# Substitutions in a minibinder against a Roseobacteraceae GNAT family protein

Target, a GNAT family protein from Roseobacteraceae (possibly a single domain of it): MHSLNEADKRARLTIGLFGEAHLDRGIGREAICLTLDHAFGDMGLHRVDLRVLSYNQHAIRCYTSCGFVHEGTEREAAWVGGAWHDDWIMGILADEHYERRK

Starting design, an 87-residue minibinder: MIKPLSKREFESEKGDKFIFGVYKIELDEDYTVDPFILYDKNKNEAYLVAVISKNKNGDIKAVELEDDEELIEKIKELVEEVKEEEQ

Modelled complex:
């Protein structure tokens, strides 16, 4: 996907810091929310998405609490620990973020 | 000395203090990357939260970090500089 003259106003976040770390869930959520504040505010984006390993329930709960919605599954997209695992695609829209951020 | 595009401090319910910063890395004339870095003042640890990229024409594209070793090294350097600066 690309834009030469008219941007789709979307981005993919690469997020890798909420694994099994003992970071408080509130801190992780706030960091993601601040990221979205910048993305939807200063950058003027309409949509943000991300990829997350399907078994990473801690990260998925965090993203869900920020308003990300499961939009699809990339079946067996990752080789981890001697097994194939699915990647989830999760997304959020600017209006959804602002509504939750109130 | 690093100049973030924006910087905010916040505190957990337990009193742990954090600094969240948005930074910029210029890769070439037409391409920039905005890393989002969280510094934990109590643990003296810095974390890459997210990366967003855009070209200078205003188009915004996703960045695949695992595919760009030069970008990965620049981000690693930035994370260490943030840690040193915020100590």
């Amino acid at each position: 996907m690309h834009s030469l003259n008219e941007a789709d106003k979307r981005a993919r976040l690469t997020i890798g810091l909420f694994g099994e770390a003992h970071l408080d869930r509130g801190i992780g959520r706030e960091a993601i929310c601040l990221t979205l504040d910048h993305a939807f505010g200063d950058m003027g984006l309409h949509r943000v998405d991300l990829r997350v390993l399907s078994y990473n329930q801690h990260a998925i709960r965090c993203y869900t609490s920020c308003g990300f919605v499961h939009e699809g599954t990339e079946r067996e997209a990752a080789w981890v620990g001697g097994a194939w695992h699915d990647d989830w695609i999760m997304g959020i829209l600017a209006d959804e973020h602002y509504e939750r951020r109130k | 000395m690093i100049k973030p595009l924006s910087k905010r401090e916040f505190e957990s319910e337990k009193g742990d203090k954090f600094i969240f910063g948005v930074y910029k890395i210029e890769l070439d004339e037409d391409y920039t990357v905005d890393p989002f870095i969280l510094y934990d003042k109590n643990k003296n640890e810095a974390y890459l939260v997210a990366v967003i990229s855009k070209n200078k024409n205003g188009d915004i594209k996703a960045v695949e970090l695992e595919d760009d070793e030069e970008l990965i090294e620049k981000i690693k350097e930035l994370v260490e500089e943030v840690k040193e600066e915020e100590q």

The site on the target comprised a strand running from Arg10 to Ile15, the loops and short helical stretch after it, and a largely hydrophobic helical face bearing Ile27, Ala31, Leu34, Thr35, His38 and Met43. The starting binder laid its β-sheet against this face, with binder Phe10, Phe18, Phe20 and Phe36 supplying aromatic contacts. Its fifth strand ran beside the target's strand, where binder Val51 and target Thr14 were hydrogen-bonded backbone to backbone.

All structures and binding effects described here were computed, not measured. Each mutant was built on and compared with the current lead, meaning the best design up to that point. Substitutions always refer to the binder.

## Ala62Val

Ala62Val was predicted to be tolerated. This loop residue lay against target Arg12 as either alanine or valine, so the extra methyl groups apparently found nothing new to cover. The starting design remained the current lead.

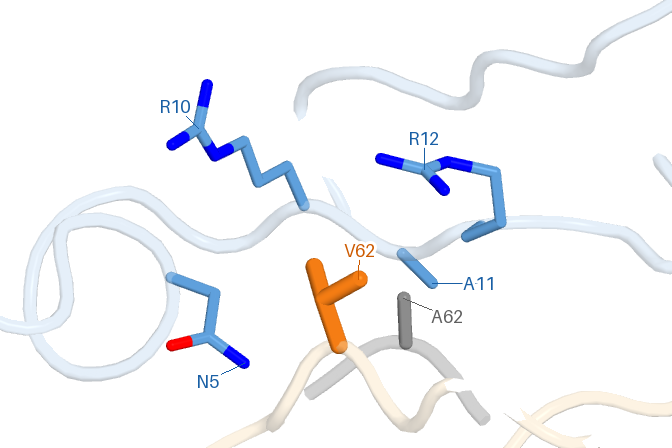
Ala62Val near target Arg10, Ala11 and Arg12, with the old side chain gray, the new one orange and the target's residues blue, as in all close-ups. In every panel, a dashed line is a polar contact in that particular model; a bond that most other predictions lack is treated as absent in the text.

## Leu38Phe

Leu38Phe was predicted to be severely damaging and was dropped. Leucine, in the fourth strand, had only grazed target Ile27 and Ala31, whereas phenylalanine pressed against them. The binder shifted, however, and its Phe10 lost target Ile27 while its Phe20 lost target Ala31. The ring probably acted as a wedge, gaining contacts at its neighbors' expense.

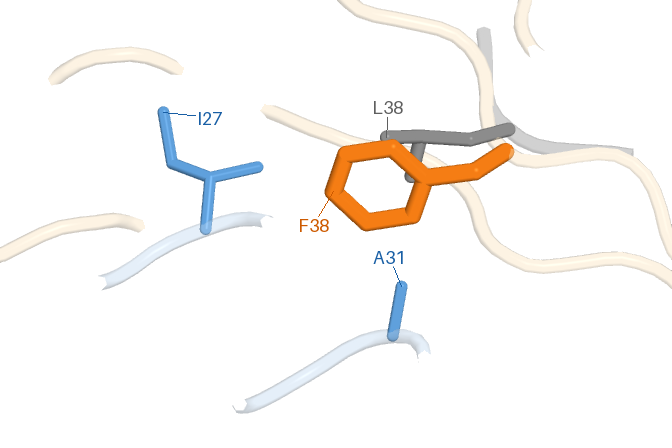
Leu38Phe with target Ile27 and Ala31.

## Phe10Val/Leu38Met/Ile52Val

The prediction for Phe10Val/Leu38Met/Ile52Val was damaging, and the current lead stood. Binder Phe10 had covered target Ile27, Glu30 and Leu34, but valine scarcely reached Glu30 and Leu34. Binder Met38 rested on target Ala31, while Val52 kept target Met43 and lost Leu13. The binder also moved on the site. Shortening hydrophobic side chains plausibly loosened the fit, though no single substitution could be blamed.

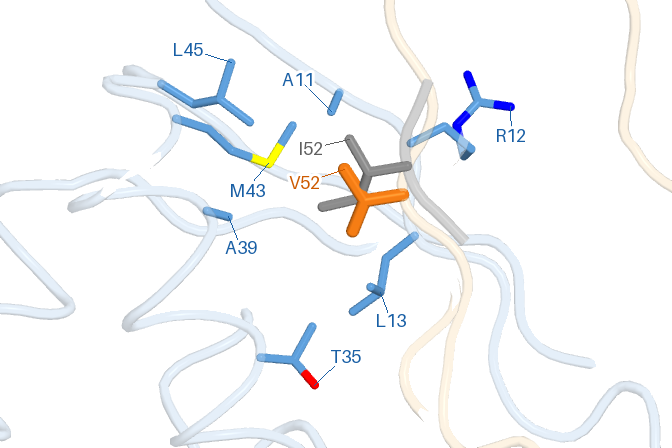
Ile52Val among target Ala11, Leu13, Thr35, Ala39, Met43 and Leu45.

## Phe18Arg/Leu48Met/Ile60Trp

Phe18Arg/Leu48Met/Ile60Trp was also predicted to be damaging and was set aside. In the second strand, Arg18 gave up the phenylalanine's contact with target Ile27 and merely brushed Gly26. Binder Met48 loosened the leucine's hold on target Leu17, and Trp60 exchanged target Ala11 for Met43 while keeping Leu45. In the shifted complex, binder Phe10 and Ser12 also left target Ile27. Uncovering that hydrophobic residue may have contributed to the loss.

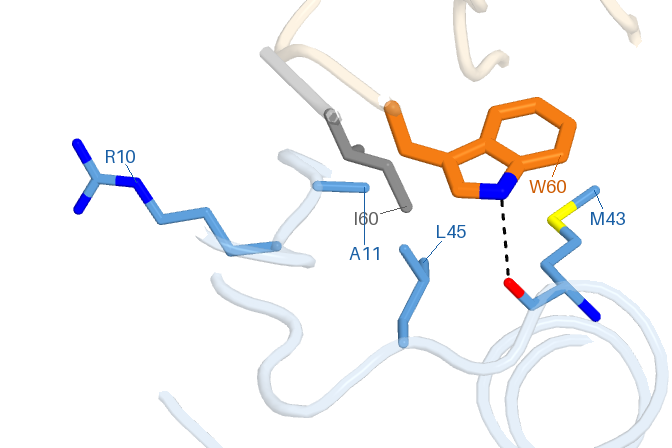
Ile60Trp with target Arg10, Ala11, Met43 and Leu45.

## Leu48Phe

Leu48Phe was predicted to be advantageous and became the current lead. In the fifth strand, leucine had lain against target Leu17, whereas phenylalanine settled on Gly16. Binder Val49 gained a backbone hydrogen bond with that glycine, and binder Ala50 met target Ile15. Because glycine has no side chain, a flat ring can lie close to its backbone, and this may have helped the strands pair more fully.

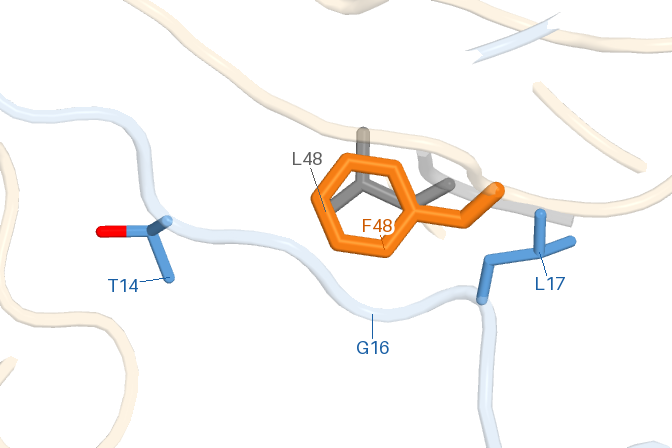
Leu48Phe beside target Thr14, Gly16 and Leu17.

## Ser6Lys

For Ser6Lys, the predicted effect was damaging. Serine in the first strand had no lasting partner, while lysine reached target Asp42 and formed a salt bridge. Meanwhile binder Lys14 lost its salt bridge with target Asp24 and sat near the like-charged Arg25. The new ion pair may not have repaid that change, and it was not kept.

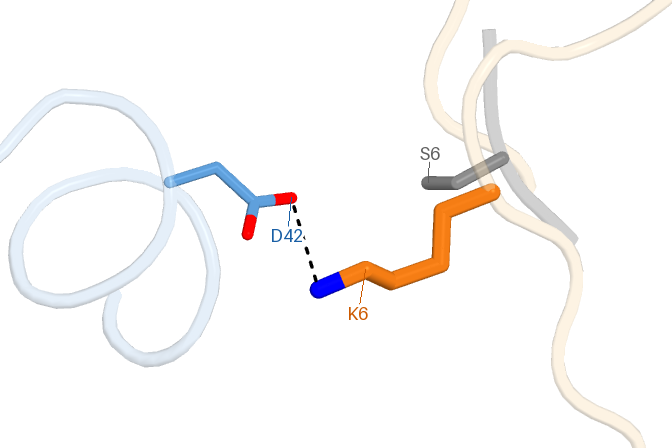
Ser6Lys with target Asp42.

## Asp34His/Ala50Gly/Val79Lys

Asp34His/Ala50Gly/Val79Lys was predicted to be advantageous, and all three substitutions entered the current lead. Binder Asp34 had grazed target His38, but the histidine had no steady contact. Gly50 gave up alanine's packing on target Ile15 and only skimmed Thr14 to Gly16. In the binder's helix, Lys79 formed a salt bridge with target Glu20, where valine had had no partner.

Binder Phe48 also gained a backbone hydrogen bond to target Glu20, and binder Val51 closed on target Thr14, although binder Glu64 lost its salt bridge with target Arg12. Closer strand pairing and the new charge pair were both plausible causes, but the substitutions were never tested separately.

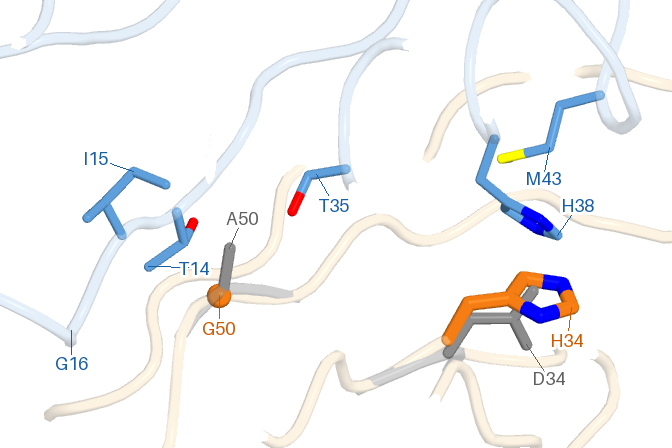
Ala50Gly and Asp34His with target Thr14, Ile15, Gly16, Thr35, His38 and Met43.

## Lys14Glu/Phe36Met/Ile60Val

Lys14Glu/Phe36Met/Ile60Val came out as damaging in the prediction and was discarded. Binder Lys14 had only lightly touched target Asp24; glutamate paired with target Arg25 but placed its negative charge near that aspartate. Binder Met36 kept target Thr35 but lost the ring's contacts with Leu13 and His38, and Val60 traded target Leu45 for Arg12. Binder Ile52 also left target Leu13. Thinner hydrophobic packing may have outweighed the new salt bridge.

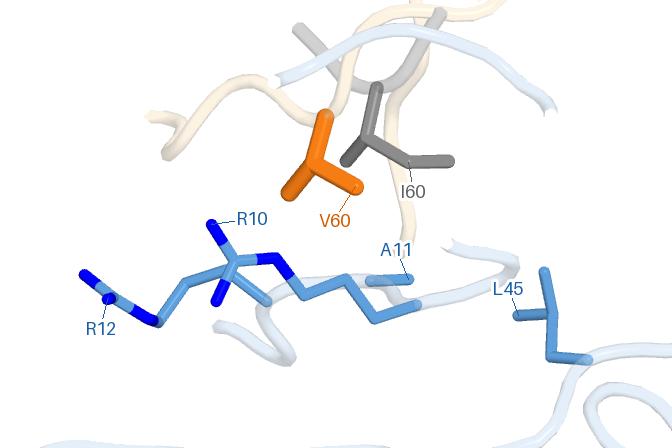
Ile60Val with target Arg10, Ala11, Arg12 and Leu45.

## Ser53Ala

Ser53Ala was predicted to be tolerated, leaving the current lead unchanged. Neither side chain at this fifth-strand position made steady contact with the target, so the hydroxyl seemed dispensable. A salt bridge appeared between binder Glu64 and target Arg51 without evident benefit.

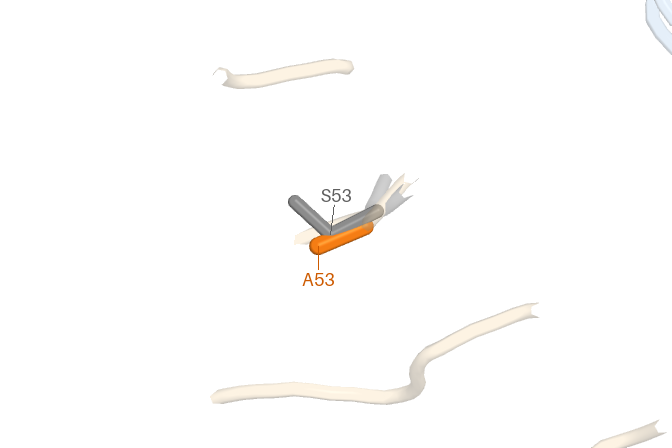
Ser53Ala, with no target residue near enough to be drawn.

## Ile52Gln

Ile52Gln was predicted to be strongly damaging and was not adopted. Isoleucine had nestled against target Leu13 and Met43, whereas glutamine kept Met43 but exchanged Leu13 for Ala11. A polar amide is costly to bury without hydrogen-bond partners, which probably made it a poor match for this hydrophobic patch. Valine at this position had likewise lost target Leu13.

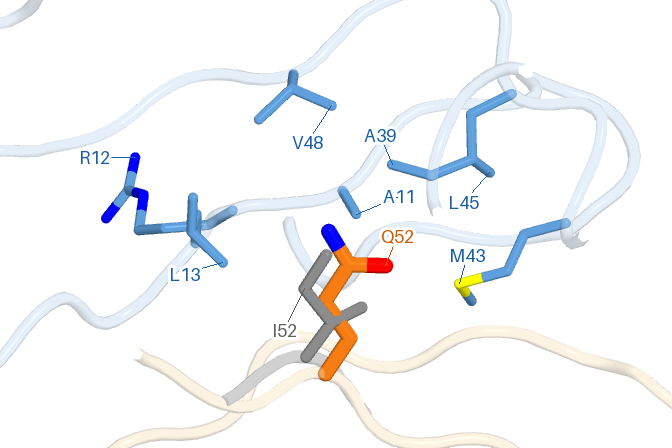
Ile52Gln among target Ala11, Leu13, Ala39, Met43, Leu45 and Val48.

## Asp59Asn

The prediction classed Asp59Asn as tolerated. Aspartate and asparagine in this loop each only skimmed target Glu6, so removing the negative charge apparently relieved little repulsion. Binder His34 gained a hydrogen bond to target His38, but the mutant did not displace the current lead.

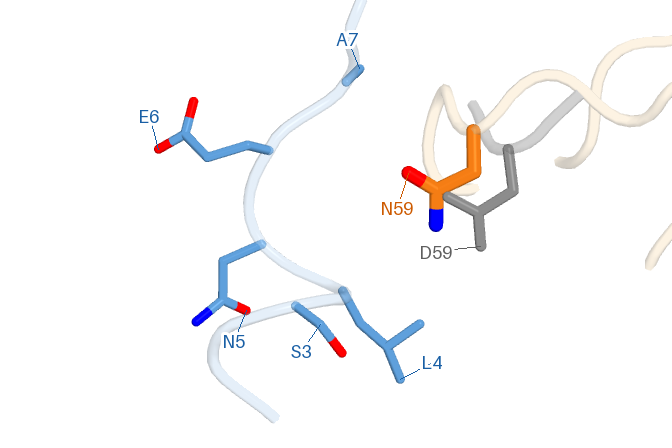
Asp59Asn near target Ser3 to Ala7, including Glu6.

## Val22Leu/Phe48Leu/Ile60Met

Val22Leu/Phe48Leu/Ile60Met was predicted to be heavily damaging and was dropped. Binder Leu22 touched target His38 as valine had. Binder Leu48 kept a backbone hydrogen bond with target Leu17 but lost the packing on Gly16 and the bond to Glu20. Met60 retained target Leu45 while losing Arg10 and Ala11. Binder Val49 also lost its backbone bond with target Leu17, which suggested that the strand pairing had frayed.

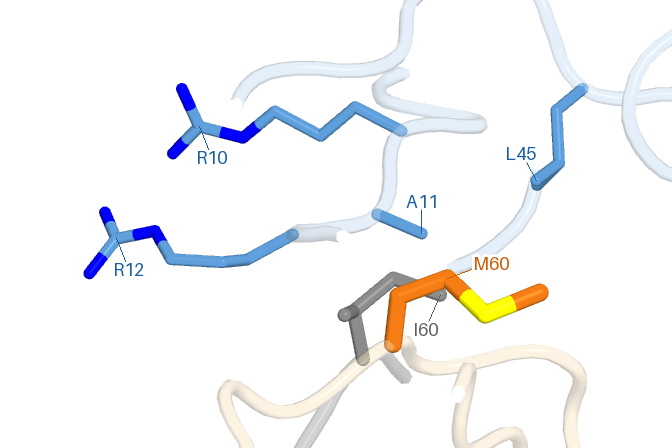
Ile60Met with target Arg10, Ala11, Arg12 and Leu45.

## Val22Leu

On its own, Val22Leu was predicted to be damaging, so valine stayed. Either residue rested on target His38 from the second strand, and the contacts did not explain the loss. The effect was smaller than in the preceding mutant, implying that Phe48Leu, Ile60Met or both had added to the damage there.

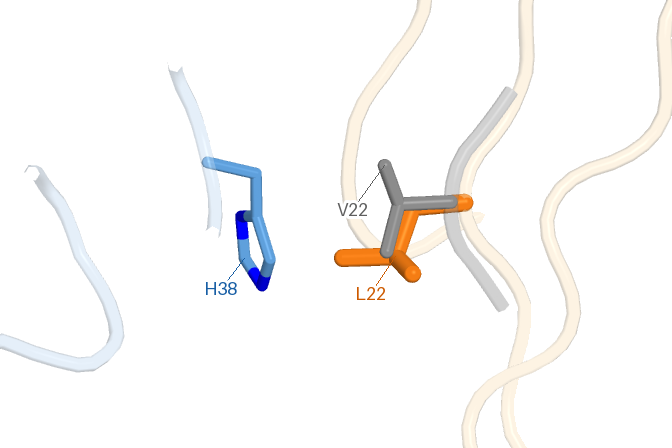
Val22Leu with target His38.

## Asn57Lys

Asn57Lys was tolerated, according to the prediction, and was not carried forward. This loop position had no steady target contact before or after, so the added positive charge presumably found no partner.

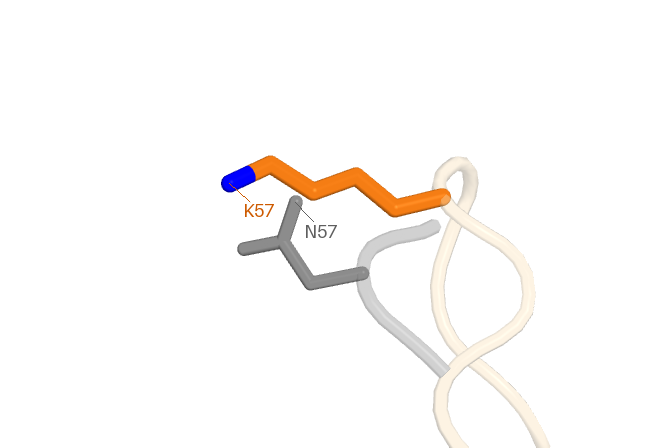
Asn57Lys, with the old binder laid onto the new pose and no target residue near enough to be drawn.

## Phe48Ile/Val51Ala/Asp59Glu

A damaging effect was predicted for Phe48Ile/Val51Ala/Asp59Glu, and the current lead was retained. Binder Ile48 kept the backbone bond with target Leu17 but lost Gly16 and Glu20. Ala51 preserved its backbone bond with target Thr14 but lost valine's packing there, while Glu59 remained marginal to target Glu6. Binder Val49 lost its bond with target Leu17, and binder Ile52 left target Leu13. The smaller side chains may have supported the paired strands less well.

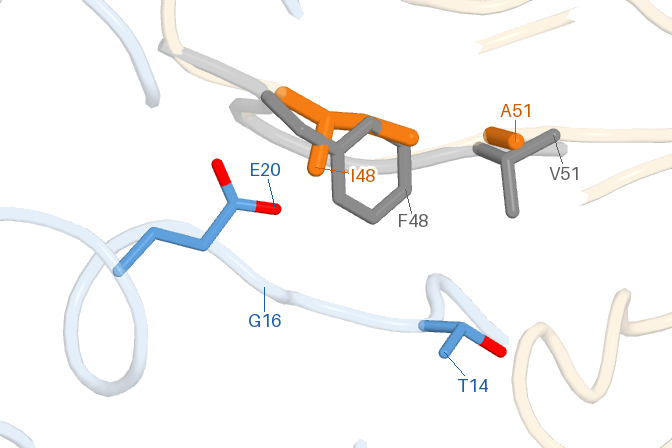
Phe48Ile and Val51Ala with target Thr14, Gly16 and Glu20.

## Leu38Ile/Tyr47Phe/Phe48Met

Leu38Ile/Tyr47Phe/Phe48Met was predicted to be damaging and was not kept. Binder Ile38 made firmer contact with target Ala31, but binder Phe20 lost that residue. Without its hydroxyl, the ring at binder position 47 moved from target Ala21 and Leu23 to His22 and Ile27. Met48 only grazed target Leu17, and binder Val49 lost its backbone bond with target Gly16. Removal of Phe48 again coincided with weaker strand pairing, though it was not isolated here.

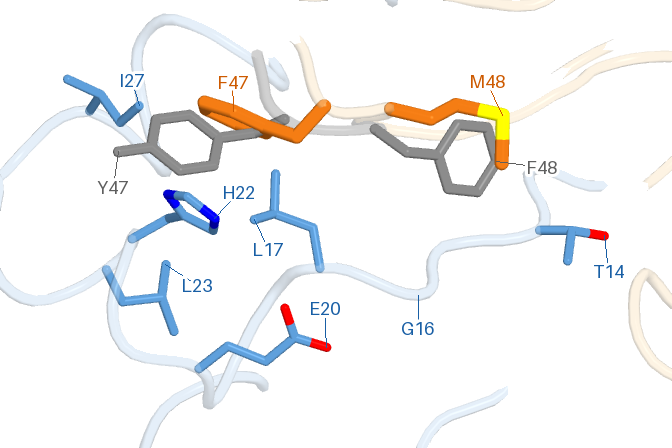
Tyr47Phe and Phe48Met with target Thr14, Gly16, Leu17, Glu20, His22, Leu23 and Ile27.

## Phe48Tyr/Val49Trp/Leu65Thr

The prediction for Phe48Tyr/Val49Trp/Leu65Thr was severely damaging, and it was discarded. Binder Tyr48 still covered target Gly16 but lost the backbone bonds to Leu17 and Glu20. Trp49 kept target Gly16 and Ala31 and reached Gly19, Leu23 and Gly28, but gave up valine's packing and backbone bond with Leu17. Thr65, like leucine, hardly met target Thr14.

Binder Tyr47 also left target Ala21 and Leu23, and new salt bridges to target Asp37 and Arg12 did not compensate. The bulky indole may have pried the strands apart, although the tyrosine hydroxyl could also have contributed.

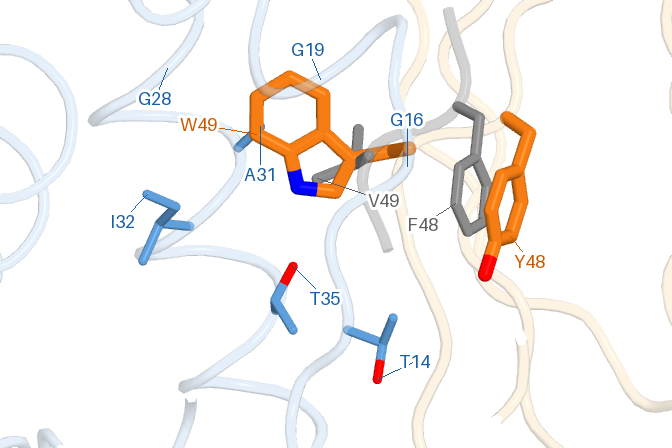
Val49Trp and Phe48Tyr with target Thr14, Gly16, Gly19, Gly28, Ala31, Ile32 and Thr35.

## Final design

The best design overall carried Asp34His/Leu48Phe/Ala50Gly/Val79Lys. It was predicted to be far better than the starting design, and its interface was modelled with confidence.

Final sequence: MIKPLSKREFESEKGDKFIFGVYKIELDEDYTVHPFILYDKNKNEAYFVGVISKNKNGDIKAVELEDDEELIEKIKELKEEVKEEEQ

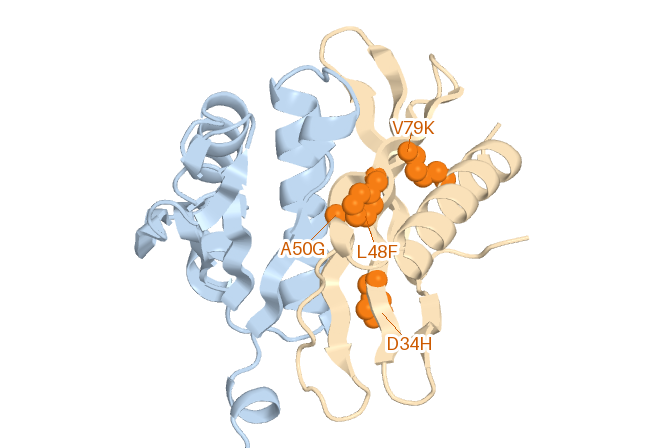
The whole final complex, with the target pale blue, the binder pale orange and the side chains that differ from the start as orange spheres.

## What the target wants from a binder

The predictions favored a binder strand paired closely with target Thr14 to Leu17. Phenylalanine at binder position 48, lying over target Gly16, was the only substitution that gave a predicted gain by itself. Compact valines at binder positions 49 and 51 accompanied the pairing, with Tyr47 against target Ala21 and Leu23. Binder Gly50 and Lys79, the latter opposite target Glu20, were favored as a set with His34.

Elsewhere the predictions favored hydrophobic side chains of matching size. Binder Phe10, Phe18, Phe20 and Phe36 covered the target helix from Ile27 to His38, where binder Val22 was preferred to leucine. Binder Ile52 fitted against target Leu13 and Met43, and Ile60 against target Arg10, Ala11 and Leu45.

The predictions argued most clearly against a polar residue at binder position 52 and a phenylalanine at 38, and more tentatively against tryptophan at 49. Added peripheral salt bridges did not make up for disturbed contacts elsewhere, while the single substitutions tried at binder positions 53, 57, 59 and 62 made little predicted difference.